The target is the DhaL domain of D-erythrulose kinase from Mycolicibacterium smegmatis. Its site is a mostly helical surface, with small and nonpolar side chains bordered by charged ones. All structures and outcomes here are computed predictions, and none comes from an assay.

Target sequence: RLVARAFDAMAEALADAEEELGRIDAVAGDGDHGRGMVKGSSAAREAAASALSEGAGQGSVLNAAGKAWAAKAGGTSGVLWGALLTALGARLGDTGRPDSSVIAAGVRDAYDALIRLGGAAPGDKTMLDAMLPFTEELERRVAQDESWQSAWRAAADVATEAARATADLRPKIGRARPLAERSVGTPDAGATSLALCARTVAD

Starting minibinder, 90 residues: SLSPIEQVVEALKSGDPKIAKKLLKLSLDDFKEVGDIFIKELKEKPSISSSIIKSFKENFVSAVEKAKAKDGDKSDVRDVLLAMHFVINN

Predicted complex (target, then binder):
């Protein structure tokens, strides 16, 4: 139920942001980020709904959505989101209601999956620049006994500011590297879309 | 020693997370054979829906056509193959 609302919210927010994400991606990339995120999140929304209608647990729903996102998006962001969702789903599992510490561990596992896949590090002007601050703030607040919902909202605010701060970074990997000078002054599209998704999940 | 195609296929079957480096070694001529192998592996997984396979086929064809254009960029083909590798092994 919560998972279905999250995918609905993300798909709607990304559709609304499609042009802006395309515009900021186009500064040093090919301008496809907005379209790819809409395609991936829409496919994930459909896969999540289908899995839920068949009685799947939340971990399996996240795995199905991640695979659909990876398949439909058509680019590197799709693989990264697929890995993120799959790692989270594996930690949350299919039974019970995960407590706040399990959710924070799942988010850390998702971050670690992105690190293993991409070869990027924080500071390279990628989605990791929002993902790491999000993960750290969520962990910090959960360790202080905040509900995961309250911690997530605060972490999403941190991720939003971190995404804006990527405007000062030069890309070190990916399609944007050859055009590094052009991208200074514009936030990273992947960090921006991740922060947007984190915020919309917070409601 | 293994050819570029053989290295990619071995990485696919073993679930090697570092397949991206091996994908860089593929030539334009390698894509059809590799794509056919990856699609076959997807079809052999009962957990992978026909919708996912359709999406991969469409994206792969589109990416290969883009790579064949004069001065074509092969990165989209490698991205689609990387996504197939991820789905096959997760």
């Amino acid at each position: 139920r919560l998972v279905a609302r999250a995918f609905d919210a993300m798909a709607e927010a990304l559709a609304d942001a499609e042009e802006e994400l395309g515009r900021i991606d186009a500064v040093a990339g090919d301008g496809d980020h907005g379209r790819g995120m809409v395609k991936g999140s829409s496919a994930a929304r459909e896969a999540a709904a289908s899995a839920l209608s068949e009685g799947a647990g939340q971990g399996s729903v996240l795995n199905a959505a991640g695979k659909a996102w990876a398949a439909k998006a058509g680019g590197t962001s799709g693989v990264l989101w697929g890995a993120l969702l799959t790692a989270l789903g594996a930690r949350l599992g299919d039974t019970g209601r995960p407590d706040s510490s399990v959710i924070a561990a799942g988010v850390r596992d998702a971050y670690d999956a992105l690190i293993r896949l991409g070869g990027a590090a924080p500071g390279d002007k990628t989605m990791l620049d929002a993902m790491l601050p999000f993960t750290e703030e969520l962990e910090r607040r959960v360790a202080q006994d905040e509900s995961w919902q309250s911690a997530w909202r605060a972490a999403a605010d941190v991720a939003t500011e971190a995404a804006r701060a990527t405007a000062d970074l030069r890309p070190k990997i990916g399609r944007a590297r050859p055009l590094a000078e052009r991208s200074v002054g514009t936030p990273d599209a992947g960090a921006t879309s991740l922060a947007l998704c984190a915020r919309t999940v917070a409601d | 020693s293994l050819s570029p195609i053989e290295q990619v296929v071995e990485a696919l079957k073993s679930g090697d997370p570092k397949i991206a480096k091996k994908l860089l070694k593929l030539s334009l001529d390698d894509f059809k054979e590799v794509g056919d192998i990856f699609i076959k592996e997807l079809k052999e997984k009962p957990s992978i829906s026909s919708s996912i396979i359709k999406s991969f086929k469409e994206n792969f064809v589109s990416a290969v056509e883009k790579a064949k254009a004069k001065d074509g960029d092969k990165s989209d083909v490698r991205d689609v193959l990387l996504a197939m590798h991820f789905v096959i092994n997760n």

At the start, binder helix 4 lies against target K67 and A71, while helix 5 covers A70 and a stretch from G75 to T86. Each candidate makes swaps in the current lead, the best binder so far, and is compared with it.

## Candidate 1

The swaps are N59E, S75Q, L82V and F86T. Binder N59 hydrogen-bonds to the backbone of target A71, S75 grazes R175, L82 rests on V79, and F86 covers A70, G82, A83 and T86.

What these swaps do is sharply reduce predicted binding. No reliable pose emerges, but shrinking two nonpolar interface residues is a plausible cause.

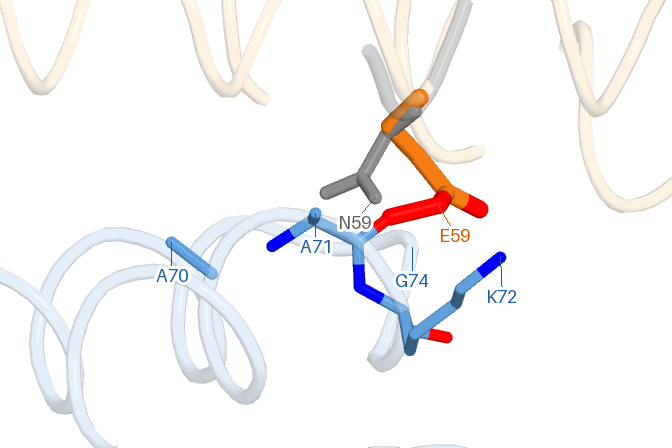
Binder N59E near target A70, A71, K72 and G74, with the old binder overlaid on the new pose (old side chain gray, new orange, target blue). Only one of the repeated predictions is pictured each time, with dashes for its possible hydrogen bonds; a bond that most other predictions lack is treated as absent in the text.

## Candidate 2

P17F and K22L change two helix 2 residues that make no lasting contact with the target.

With these in the binder, it is likely on par with the current lead, which stays. F17 reaches target L117 and binder F86 adds V79, so extra contact alone need not improve a design.

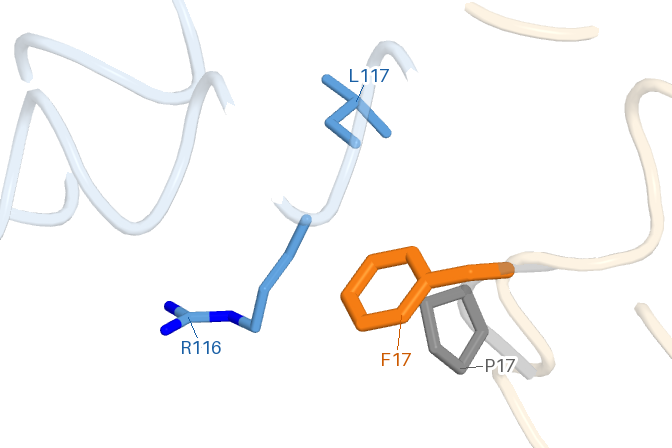
Binder P17F beside target R116 and L117.

## Candidate 3

This candidate combines L23V, L82K and F86N. Binder L23 has no stable target contact, while L82 and F86 cover the patch around target V79 and A83.

The outcome is a binder likely far looser than the current lead, with no dependable pose. Burying a charge and an amide on a nonpolar surface probably costs too much, since both must shed water.

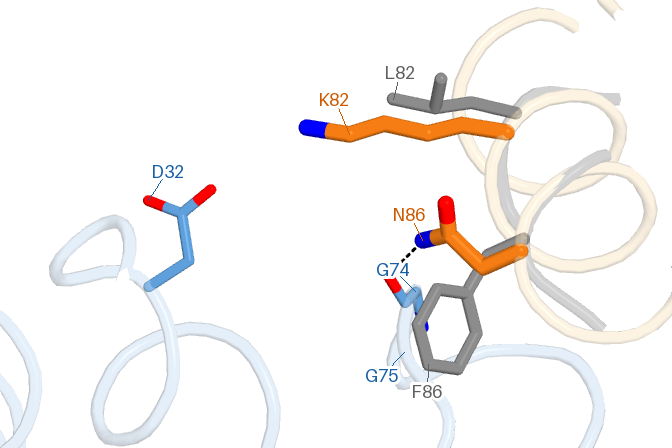
Binder F86N and L82K with target D32, G74 and G75, the old binder overlaid on the new pose.

## Candidate 4

P17F returns with A20S, K43E and F86I. Of the old residues, only F86 steadily touches the target, around G82 and A83.

The swaps make the design bind better in the prediction, and it becomes the current lead. I86 sits on target V79 and A83, and F17 meets G119. Binder F56 gains target A70, and binder D76 no longer lies near the like-charged target D30. Better packing and less repulsion may both help, but no single swap can take the credit.

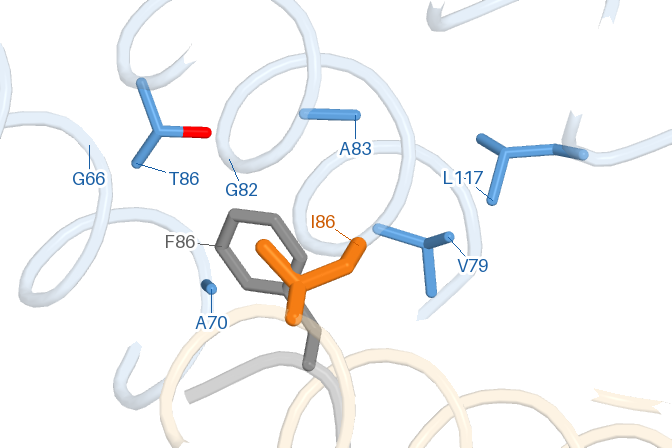
Binder F86I among target A70, V79, G82, A83 and T86.

## Candidate 5

Next come I52Y, F56W and K66N. Binder I52 lies against target K67, A68 and A71, F56 against A70 and A71, and K66 brushes D30.

What the trio does is weaken modelled binding greatly. The pose shifts: Y52 keeps only A71, W56 and N66 hold no stable contact, and binder S55 loses A71. The larger rings probably cannot fit against this alanine-rich helix.

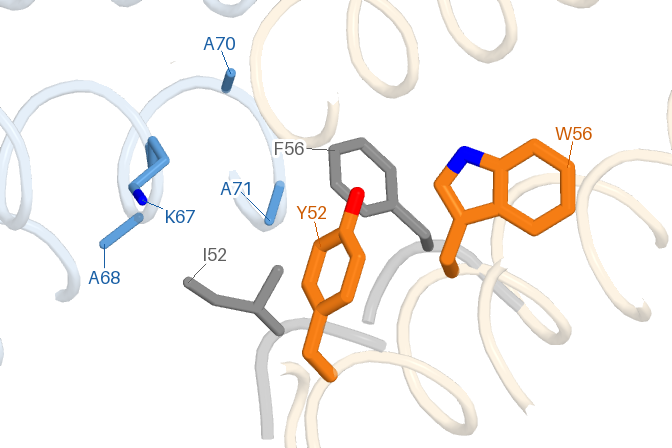
Binder I52Y and F56W with target K67, A68, A70 and A71.

## Candidate 6

The swaps are F56M, I86Y and V87D. Binder F56 touches target A70 and A71, I86 touches V79 and A83, and V87 leans on K67.

Together they likely give a far poorer binder than the current lead, and its placement is uncertain. Aspartate might seem a natural partner for lysine, but valine may be using the lysine's hydrocarbon stem. The other swaps could also contribute.

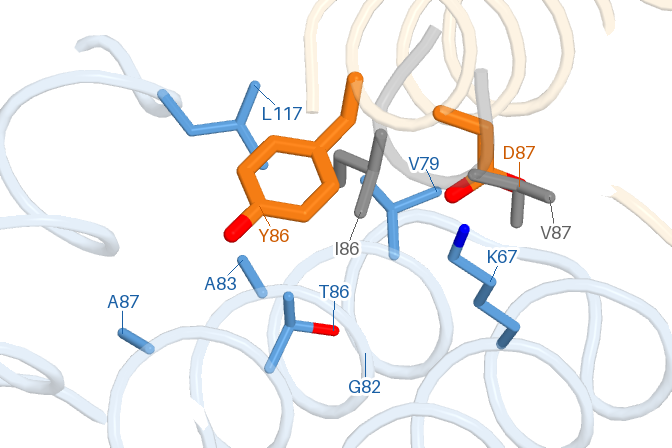
Binder I86Y and V87D with target K67, V79, A83 and T86.

## Candidate 7

E10K and F31K alter positions outside the interface. I86F and V87L replace the binder's contacts with target V79, A83 and K67.

The result is likely much looser binding, without a trustworthy pose. Phenylalanine at 86 fits the starting design, so suspicion falls elsewhere, perhaps on F31K disturbing the binder's fold.

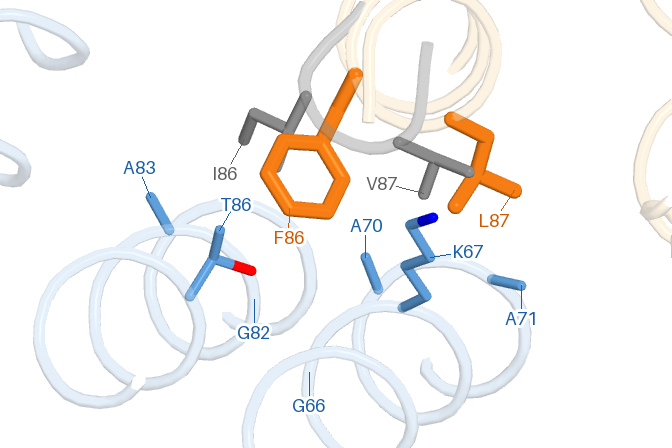
Binder I86F and V87L near target K67, A70, G82 and A83.

## Candidate 8

This candidate carries G15D, D79S and V87F. Binder G15 skims target R116 through G118, and V87 touches K67. D79 nestles against G75, T76 and V79, hydrogen-bonding to both the backbone and side chain of T76.

The swaps leave predicted binding about the same and are not kept. D15 makes no lasting contact, S79 retains a hydrogen bond to T76, and F87 spans K67 and A71. New hydrogen bonds from binder S20 and S51 may offset packing lost at 52, 55 and 79.

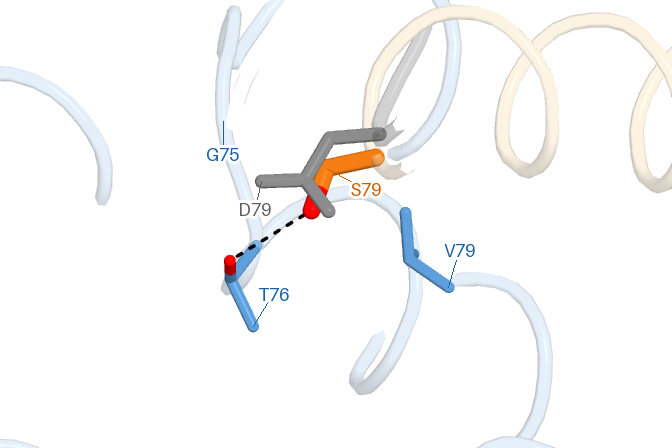
Binder D79S beside target G75, T76 and V79.

## Candidate 9

The swaps are K22L, S55A and V80T. Binder S55 rests on target A71 and K72, while K22 and V80 have no regular target partner.

What they do is boost predicted binding, making this the current lead. A55 keeps the same partners, binder S20 gains a hydrogen bond to the backbone of target L117, and I52 loses A68. Alanine favors helices and is easier to bury than serine, which may help, though its effect is not isolated.

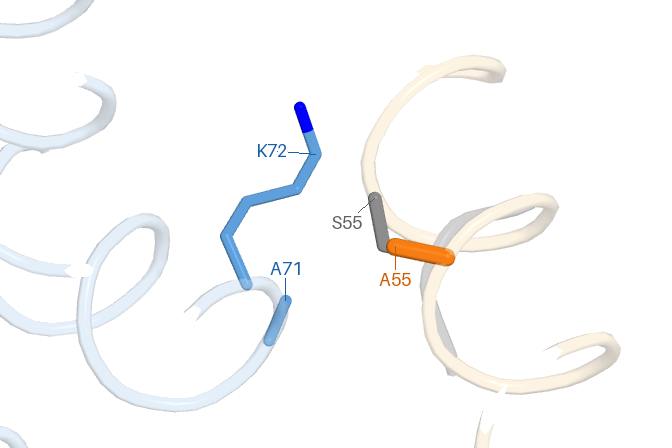
Binder S55A against target A71 and K72.

## Candidate 10

A55Q and N59W enlarge neighbors on helix 4. Binder A55 touches target A71 and K72, and N59 hydrogen-bonds to the A71 backbone.

This pair likely makes a poorer binder than the current lead. Q55 takes over the backbone bond, W59 covers A71, K72 and G74, and binder D16 gains a salt bridge to target R116. However, I52 loses K67 and A71, and F56 loses A70, suggesting that the added bulk pries helix 4 away.

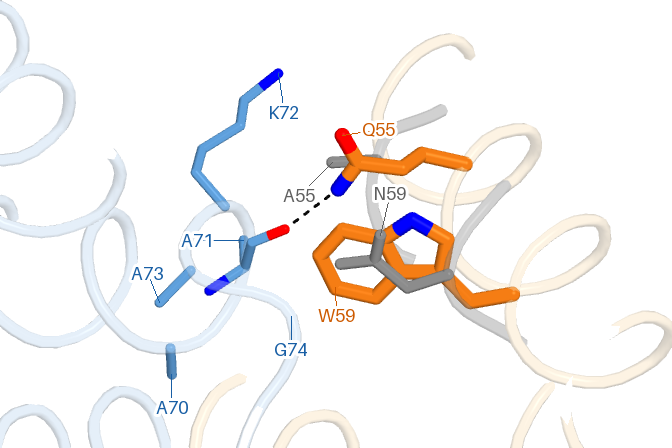
Binder N59W and A55Q along target A70 through G74.

## Candidate 11

Here the swaps are S20D and I52V. Binder S20 hydrogen-bonds to the backbone of target L117, and I52 presses on K67 and A71.

The binder comes out likely looser than the current lead. D20 touches L117 without the hydrogen bond, and the shorter V52 scarcely reaches the target. Either loss could explain the decline.

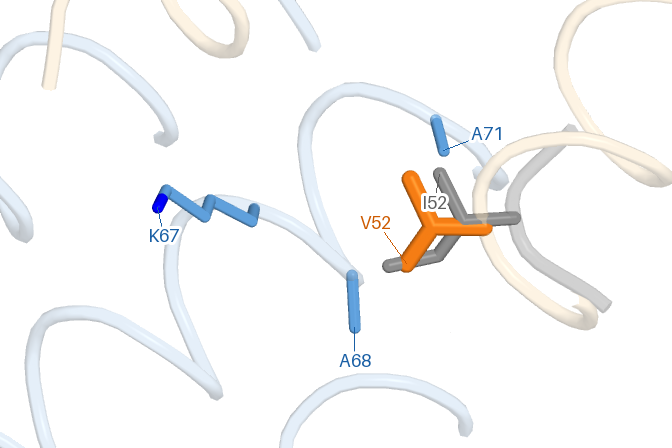
Binder I52V facing target K67, A68 and A71.

## Candidate 12

F17S, S20W, N59L and I86V arrive together. Binder F17 lies on target R116 and L117, S20 and N59 bond to the backbones of L117 and A71, and I86 touches V79 and A83.

The design is expected to bind about as well as before, so the current lead stays. S17 keeps R116, W20 covers L117 through G119, L59 meets A71 and G74, and V86 meets G82, A83 and L117. This packing, plus a salt bridge from binder D79 to target R175, may compensate for the lost hydrogen bonds.

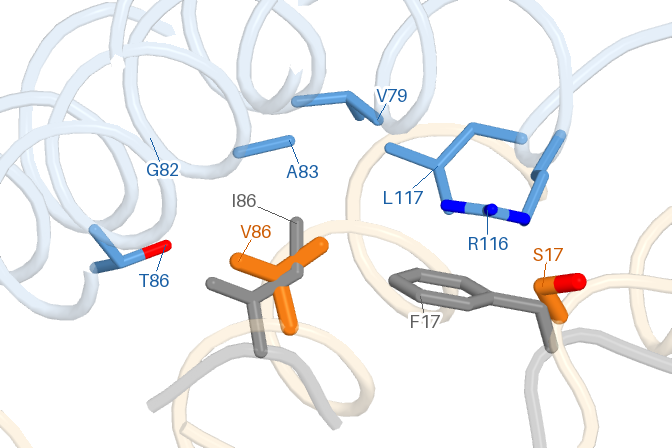
Binder I86V and F17S with target G82, A83, R116 and L117.

## Candidate 13

The swaps are S51D, I86N and V87F. Binder S51 hydrogen-bonds to target K72, I86 sits on V79 and A83, and V87 on K67.

What these do is cut predicted binding severely, leaving no reliable pose. Since V87F is tolerated in candidate 8, polar asparagine at 86 is a likelier culprit, although S51D cannot be excluded.

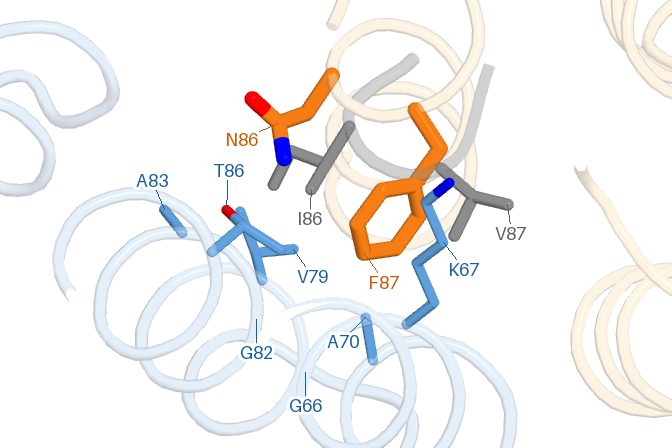
Binder V87F and I86N near target K67, A70, V79 and A83.

## Candidate 14

A69G changes a binder loop and H85F changes helix 5. Neither old residue consistently touches the target.

With both in place, this is likely a slightly better binder, and it becomes the current lead. Neither new residue makes a stable contact, so the interface contacts do not explain the gain.

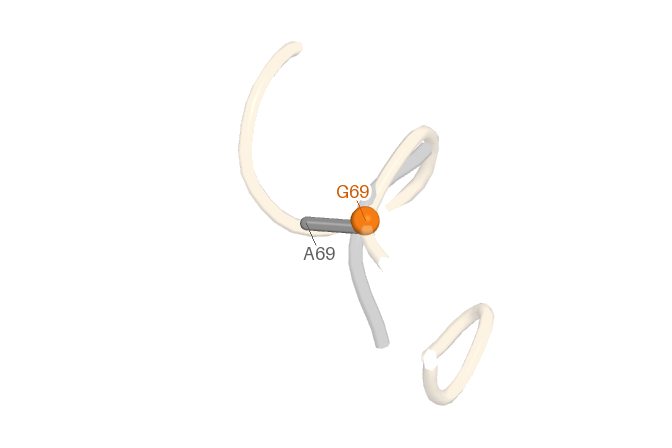
Binder A69G, with no target residue near enough to draw.

## The resulting design

Candidate 14 is the best overall, predicted to bind far better than the start, with a confidently modelled interface. It carries P17F, A20S, K22L, K43E, S55A, A69G, V80T, H85F and F86I.

Final sequence: SLSPIEQVVEALKSGDFKISKLLLKLSLDDFKEVGDIFIKELEEKPSISSSIIKAFKENFVSAVEKAKGKDGDKSDVRDTLLAMFIVINN

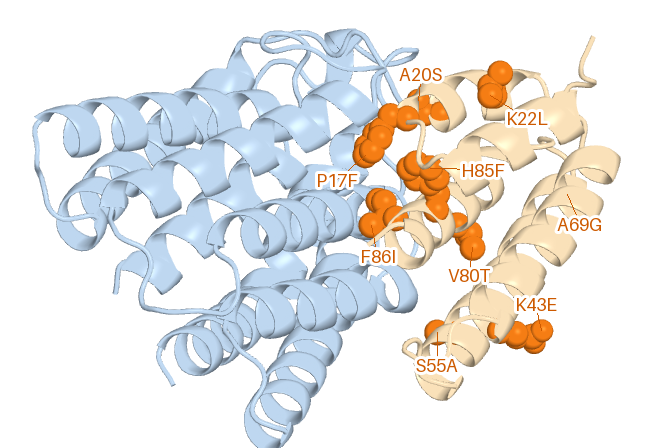
The final complex, with the target pale blue, the binder pale orange and side chains that differ from the start as orange spheres.

The predictions favor a nonpolar face on binder helix 5: L82 on target V79, A83 on A70, I86 on G82 and A83, and V87 on K67. Valine and phenylalanine can also serve at 86. On helix 4, they favor I52, a small A55 and F56 fitted closely around target A71.

Polar contacts surround this core. Binder D79 hydrogen-bonds to target T76, S51 to K72, and S20 and N59 to the backbones of L117 and A71, while binder D73 and S75 engage target R175. Some of these bonds appear replaceable when other contacts compensate.

The designs predicted to fare poorly suggest what to avoid: polar or charged residues at binder positions 82, 86 and 87, extra bulk at 52, 55 and 56, and a shorter side chain at 52. Because the swaps come in groups, each preference remains an inference.